Student: How does a small protein grip a surface where oily side chains sit among charged and polar ones, spread over strands and loops? The target is elongation factor 1-beta from Thermoproteaceae, and the binder is a helical minibinder of 68 residues.

Target sequence: MSAEVALVYRVLPDSAEVNIEKLKNDVINKLAPKYKVDKVEVEEIGFGIKALRLYIRMPESDEYSSDEIEELLRSVEGVGGYELEYFSRLSF

Starting binder: SPAEEAAQALFRLNPRLFRRRFRRAREWLRAGDRERGERETVRELRRDFGDENAPRIERLAALVFAQQ

Predicted structure:
Amino acid sequence: MSAEVALVYRVLPDSAEVNIEKLKNDVINKLAPKYKVDKVEVEEIGFGIKALRLYIRMPESDEYSSDEIEELLRSVEGVGGYELEYFSRLSF
Amino acid sequence: SPAEEAAQALFRLNPRLFRRRFRRAREWLRAGDRERGERETVRELRRDFGDENAPRIERLAALVFAQQ
Repeated sequence: MSAEVALVYRVLPDSAEVNIEKLKNDVINKLAPKYKVDKVEVEEIGFGIKALRLYIRMPESDEYSSDEIEELLRSVEGVGGYELEYFSRLSF
Repeated sequence: SPAEEAAQALFRLNPRLFRRRFRRAREWLRAGDRERGERETVRELRRDFGDENAPRIERLAALVFAQQ
């Protein structure tokens, strides 16, 4: 039985001028080599400002962590913030 | 719009804090507690972003809480 962890992150751009589609692609490209990104939603938070909601899966093992995900997110140009909204252990 | 520009200026200063307070403001609106919600939102934003941002904060709060 393999176990996985599902995480939901909200990612905020660092300004309203950030191209949200470019930010989405950059985030996916940064995470995808190691982390499975199941879905990315674009959310309108108001006032011409948009954010991303990332649905991420990873194996439950020492090799994978939310700390590393956050490091990767911080490394993407245009990311102004992030928040872990939810995580859950998935059973097969 | 002037409120939109105010919101974007505050967002640029601290995106996470802005989103937290904006989410809180929506909670007040959902509860129907408009007058108290506006007062508390202004108070919280001034505490977080400083009184030098008061004009922006007041414009933003007025717009948010004027919505039906």

Tutor: It has to cover nonpolar surface without stranding charges away from water or a partner. We can compare replacements round by round, each made on the current lead, meaning the best design so far. All structures and outcomes here come from a model's predictions of the interface, and none is measured.

Student: The first round is E4→M, in the binder's first helix. How does it fare?

Tutor: It is disfavored by the calculation. Methionine trades a negative charge for a flexible, nonpolar chain. Neither the starting design nor this variant is placed reliably on the target, so contacts cannot explain the drop.

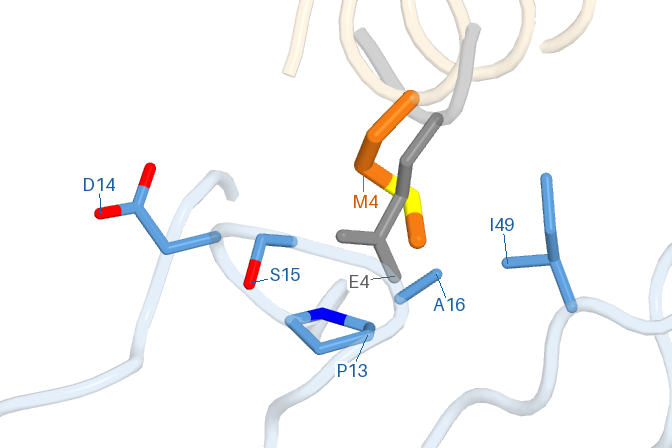
Binder E4→M near target P13, D14, S15, A16 and I49, with the old binder overlaid on the new pose, the old side chain gray, the new one orange and target residues blue. Dashes in these pictures mark polar contacts in a single prediction; a bond that most other predictions lack is treated as absent in the text.

Student: What about F11→E, further along that helix?

Tutor: The calculation disfavors it too. An aromatic ring gives way to a carboxylate, which is costly to bury. Losing nonpolar surface may be the trouble, but the binder's position is uncertain both before and after.

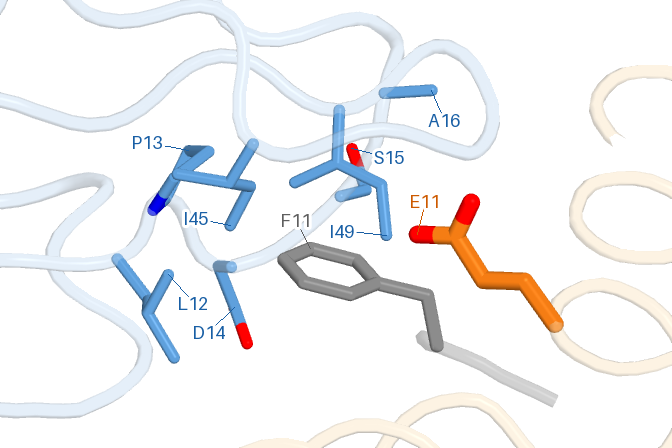
Binder F11→E, with target L12, P13, S15 and I49 among the residues drawn.

Student: And F11→V, which keeps the position nonpolar?

Tutor: Also disfavored, again with no dependable placement. Valine is much smaller than phenylalanine and less comfortable in a helix. Together, the two replacements suggest that being nonpolar is not enough here.

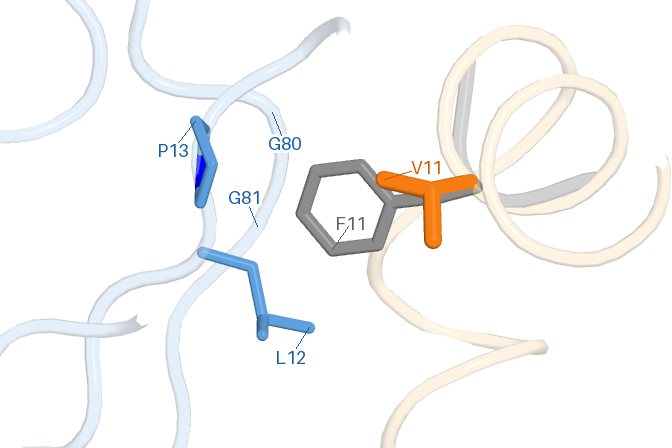
Binder F11→V beside target L12, P13, G80 and G81, with the old binder overlaid on the new pose.

Student: How does E4→A compare with the starting design?

Tutor: It comes out disfavored. Alanine generally suits helices, but it removes a negative charge near the helix's amino end, where such a charge is often stabilizing. That is only a possible reason, since the complex remains poorly defined.

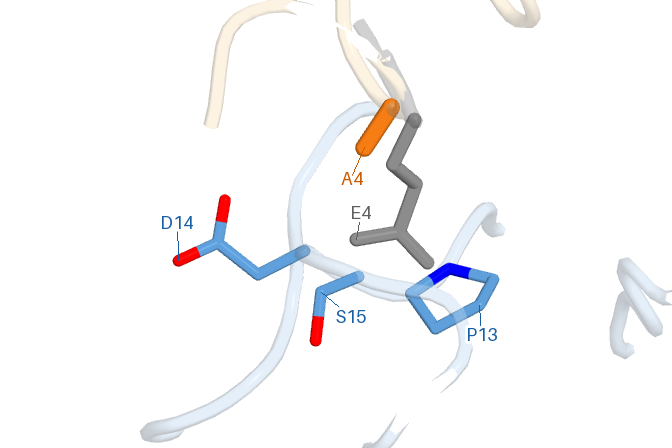
Binder E4→A beside target P13, D14 and S15, with the old binder overlaid on the new pose.

Student: What does a large ring do there, as in E4→Y?

Tutor: The calculation disfavors tyrosine as well, and offers no trustworthy contacts to interpret. Small, flexible and aromatic side chains all trail glutamate in this background, so the starting design remains the current lead.

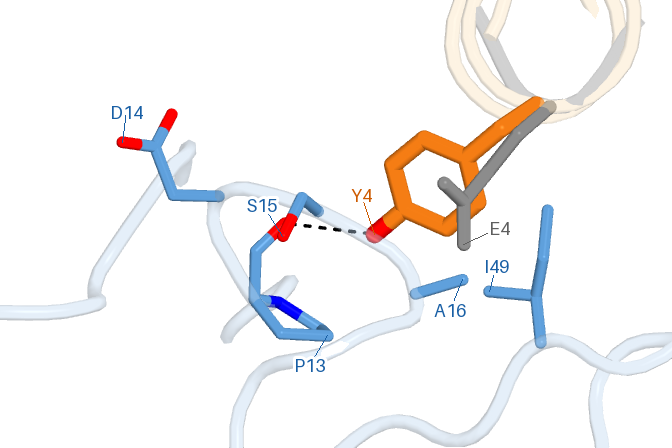
Binder E4→Y near target P13, S15, A16 and I49, with the old binder overlaid on the new pose.

Student: In the binder's second helix, what comes of R23→Y?

Tutor: It rates about the same. Tyrosine removes a positive charge and, in the model, forms a hydrogen bond to target E43. The arginine has no reliable contacts for comparison. A plausible hydrogen bond need not improve the whole interface, and this replacement is not kept.

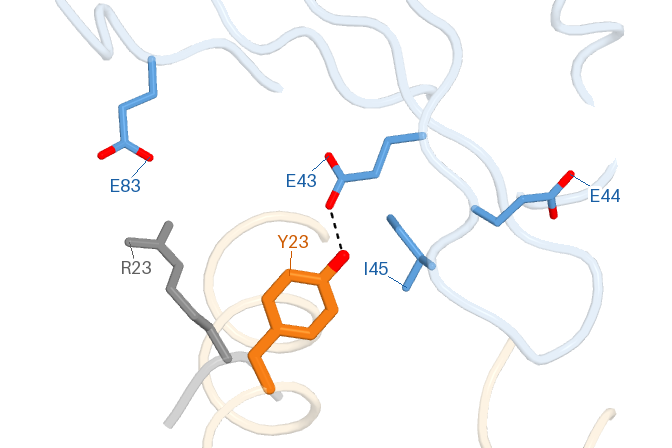
Binder R23→Y with target E43, E44, I45 and E83.

Student: And R19→V, one turn earlier in that helix?

Tutor: It is strongly favored by the calculation and becomes the current lead. Where the starting design has no settled position, this one docks with binder V19 against target L12. A likely reading is that the leucine suits a nonpolar neighbor much better than a long, charged arginine, particularly with the target's positive R10 in the same area.

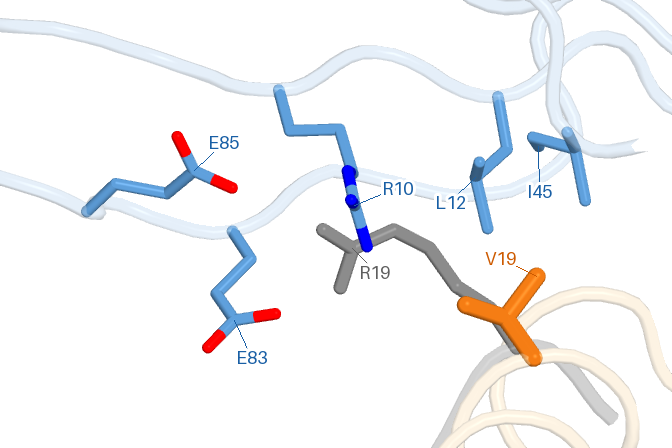
Binder R19→V with target R10, L12, I45, E83 and E85.

Student: With V19 in place, what does R23→E do?

Tutor: The calculation favors it. In the current lead, binder R23 lies close to target R10, positive beside positive. Glutamate makes a salt bridge with R10 instead, and turning repulsion into attraction probably explains the gain. The current lead now carries R19→V + R23→E.

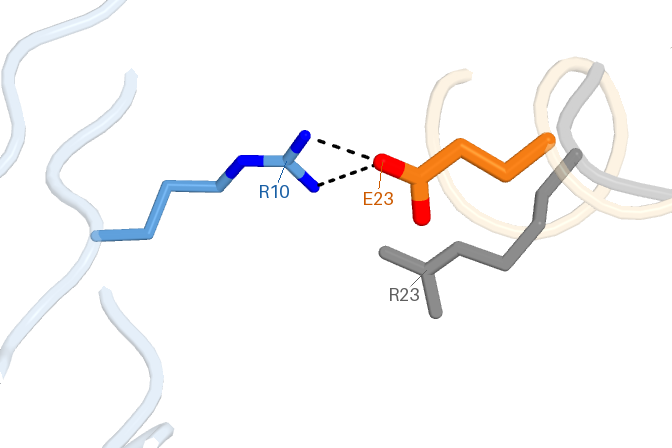
Binder R23→E with target R10.

Student: How is F11→L received in this background?

Tutor: It is heavily disfavored. Binder F11 nestles against target P13, S15 and I49, whereas the leucine variant can no longer be placed with confidence. Leucine is hydrophobic but lacks the broad, flat ring, which seems necessary to span those residues.

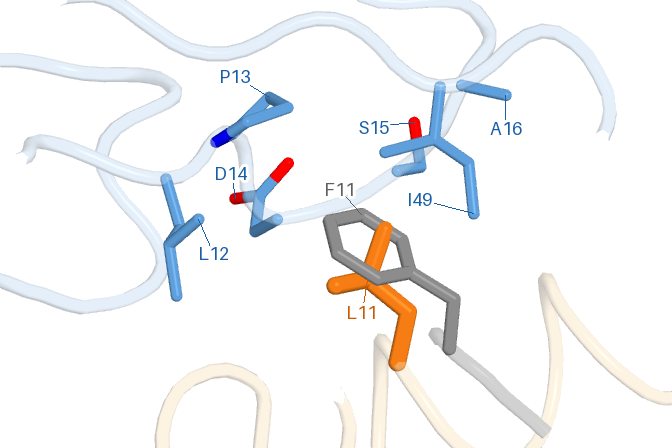
Binder F11→L with target L12, P13, D14, S15, A16 and I49.

Student: What about a longer side chain, with F11→R?

Tutor: That too is disfavored by a wide margin, and the docking again becomes uncertain. Arginine has length and a flat tip, but its charge presumably makes it a poor substitute for a ring against target P13 and I49. The binder keeps F11.

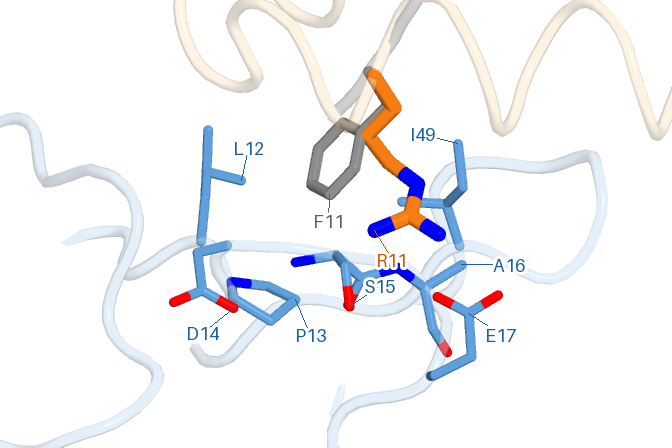
Binder F11→R near target P13, S15, E17 and I49, with the variant overlaid on the earlier design's pose.

Student: What happens with Q8→R, also in the first helix?

Tutor: The calculation is essentially indifferent. Binder Q8 touches target A16 and I49 and hydrogen bonds to the backbone of target F47. Arginine keeps the A16 contact and the backbone bond but loses I49. Both side chains can donate hydrogen bonds, which may be why either serves. Q8 stays.

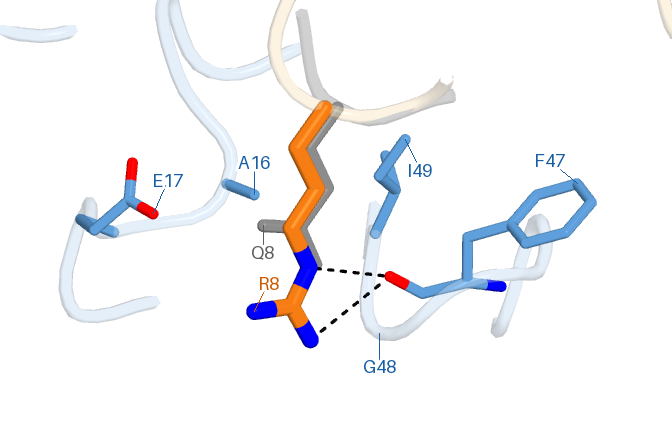
Binder Q8→R with target A16, E17, F47, G48 and I49.

Student: Over in the binder's fourth helix, how does L63→A turn out?

Tutor: It is favored by the calculation. Binder L63 only grazes target F47, while the smaller alanine rests against it. Trimming the side chain may let the target's ring settle more snugly against the helix. The current lead becomes R19→V + R23→E + L63→A.

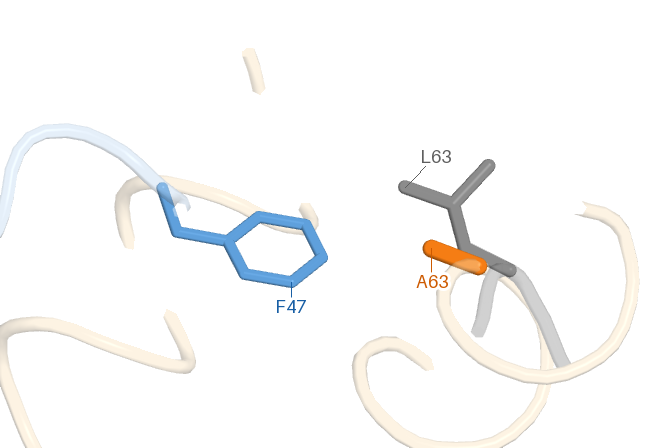
Binder L63→A with target F47.

Student: Back in the second helix, what about V19→M?

Tutor: It comes out roughly level. Methionine keeps valine's contact with target L12 and also reaches I45, and binder E23 no longer sits close to the like charge of target E43. Both changes sound helpful, so the contacts do not explain the lack of gain. Either nonpolar residue appears adequate, and V19 is retained.

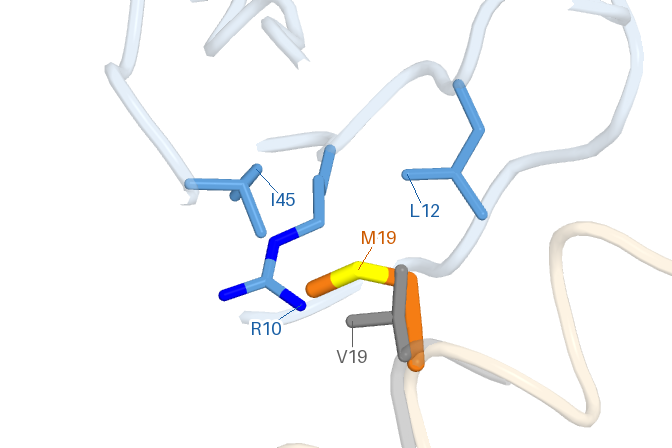
Binder V19→M with target R10, L12 and I45.

Student: How does E4→V do on the current lead?

Tutor: It is neither favored nor disfavored. Binder E4 lies against target F47, and valine does the same, so this contact apparently needs no carboxylate. The earlier losses at this position involve other residues and a poorly placed starting design, and need not carry over. E4 remains.

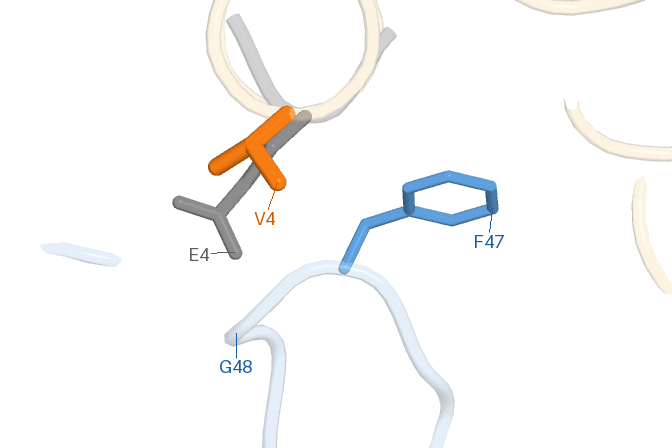
Binder E4→V with target F47 and G48.

Student: And L60→I, in the fourth helix?

Tutor: The calculation sees little difference. Leucine and isoleucine are the same size but branch at different points, and both contact target F47. The ring seems to accept either shape, so the current lead keeps L60.

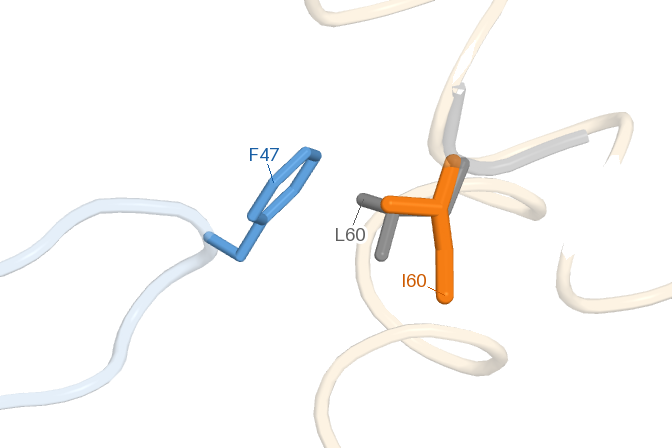
Binder L60→I with target F47.

Student: What does a small polar residue give, as in E4→T?

Tutor: Much the same result as the current lead, and it is not adopted. Threonine only brushes target F47, where glutamate makes fuller contact, and binder Q8 loses its contact with target I49. Those particular contacts appear to contribute little, which agrees with the Q8→R round.

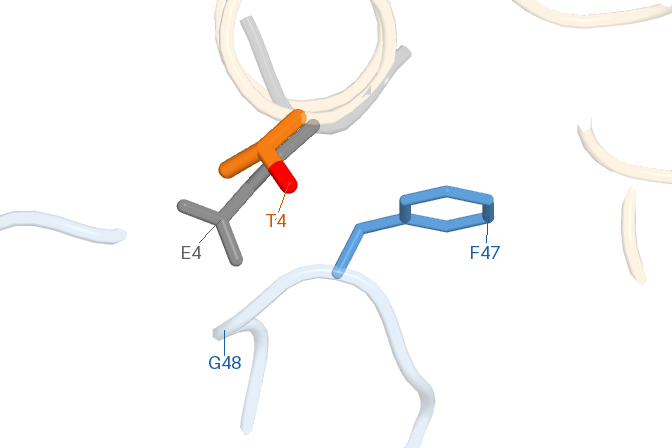
Binder E4→T with target F47 and G48.

Student: And reversing the charge, with E4→K?

Tutor: That is effectively a tie, so E4 stays. Lysine lies against target F47 just as glutamate does. Both have a hydrocarbon stretch below the charged tip, and the sign of that charge seems unimportant in this arrangement.

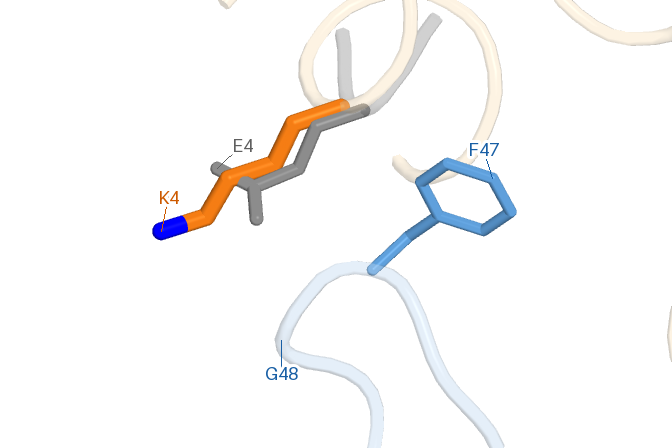
Binder E4→K with target F47 and G48.

Student: What is the effect of R12→K, in the first helix?

Tutor: The calculation has no clear preference. Binder R12 contacts target S15 and forms a salt bridge with target E17, while lysine keeps only the S15 contact. The bridge may add little, as is common where water competes for both partners, though lysine does preserve the positive charge. R12 is kept.

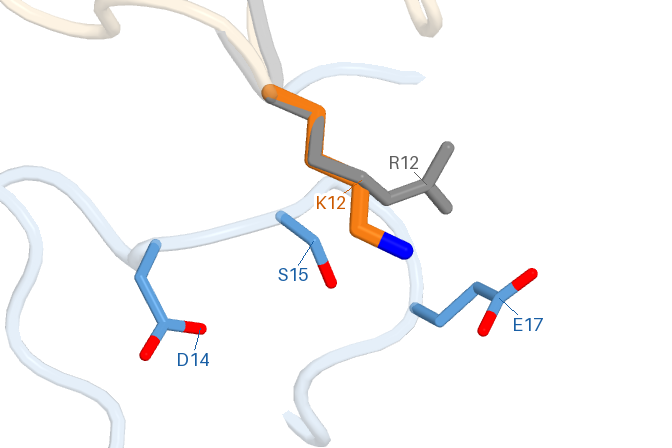
Binder R12→K with target D14, S15 and E17.

Student: Where does that leave the ranking?

Tutor: The best design overall is R19→V + R23→E + L63→A. It is strongly favored over the starting design, and its interface is predicted with confidence.

Its sequence: SPAEEAAQALFRLNPRLFVRRFERAREWLRAGDRERGERETVRELRRDFGDENAPRIERLAAAVFAQQ

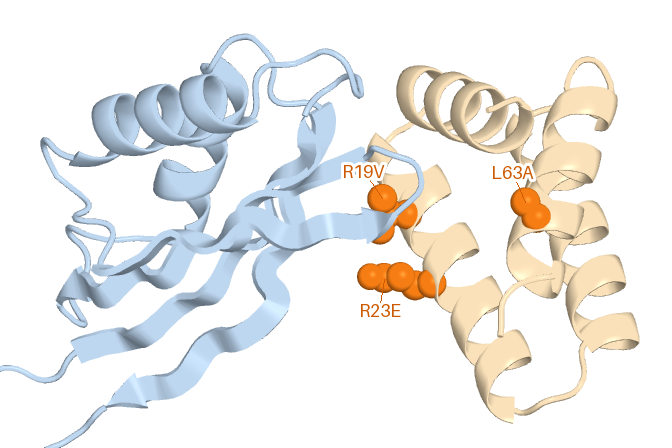
The whole final complex, with the target pale blue, the binder pale orange and the side chains of R19→V + R23→E + L63→A as orange spheres.

Student: So what does this target want from a binder?

Tutor: The predictions favor nonpolar cover over two areas. The first is around target L12, P13 and I49. It calls for phenylalanine at binder position 11, preferred over every alternative tried, and a nonpolar residue such as valine or methionine at 19. Binder P15 and R16 also contact L12, and F18 contacts I49, though none of those three is varied.

The second is target F47, a loop residue surrounded by binder A3, E4, A7, F22, L60, A63 and V64. Here the predictions favor small alanine over leucine at 63, and accept leucine or isoleucine at 60. Glutamine or arginine at binder position 8 can hydrogen bond to the F47 backbone.

Among the charges, they favor glutamate at binder position 23, paired with target R10, even with target E43 nearby. Binder position 12 takes arginine or lysine, and position 4 tolerates valine, threonine or lysine once the interface is well defined. For predicted binding, the things to avoid are giving up the ring at 11, placing arginine at 19 beside target L12, facing target R10 with a positive charge at 23, and putting leucine's bulk at 63 next to target F47.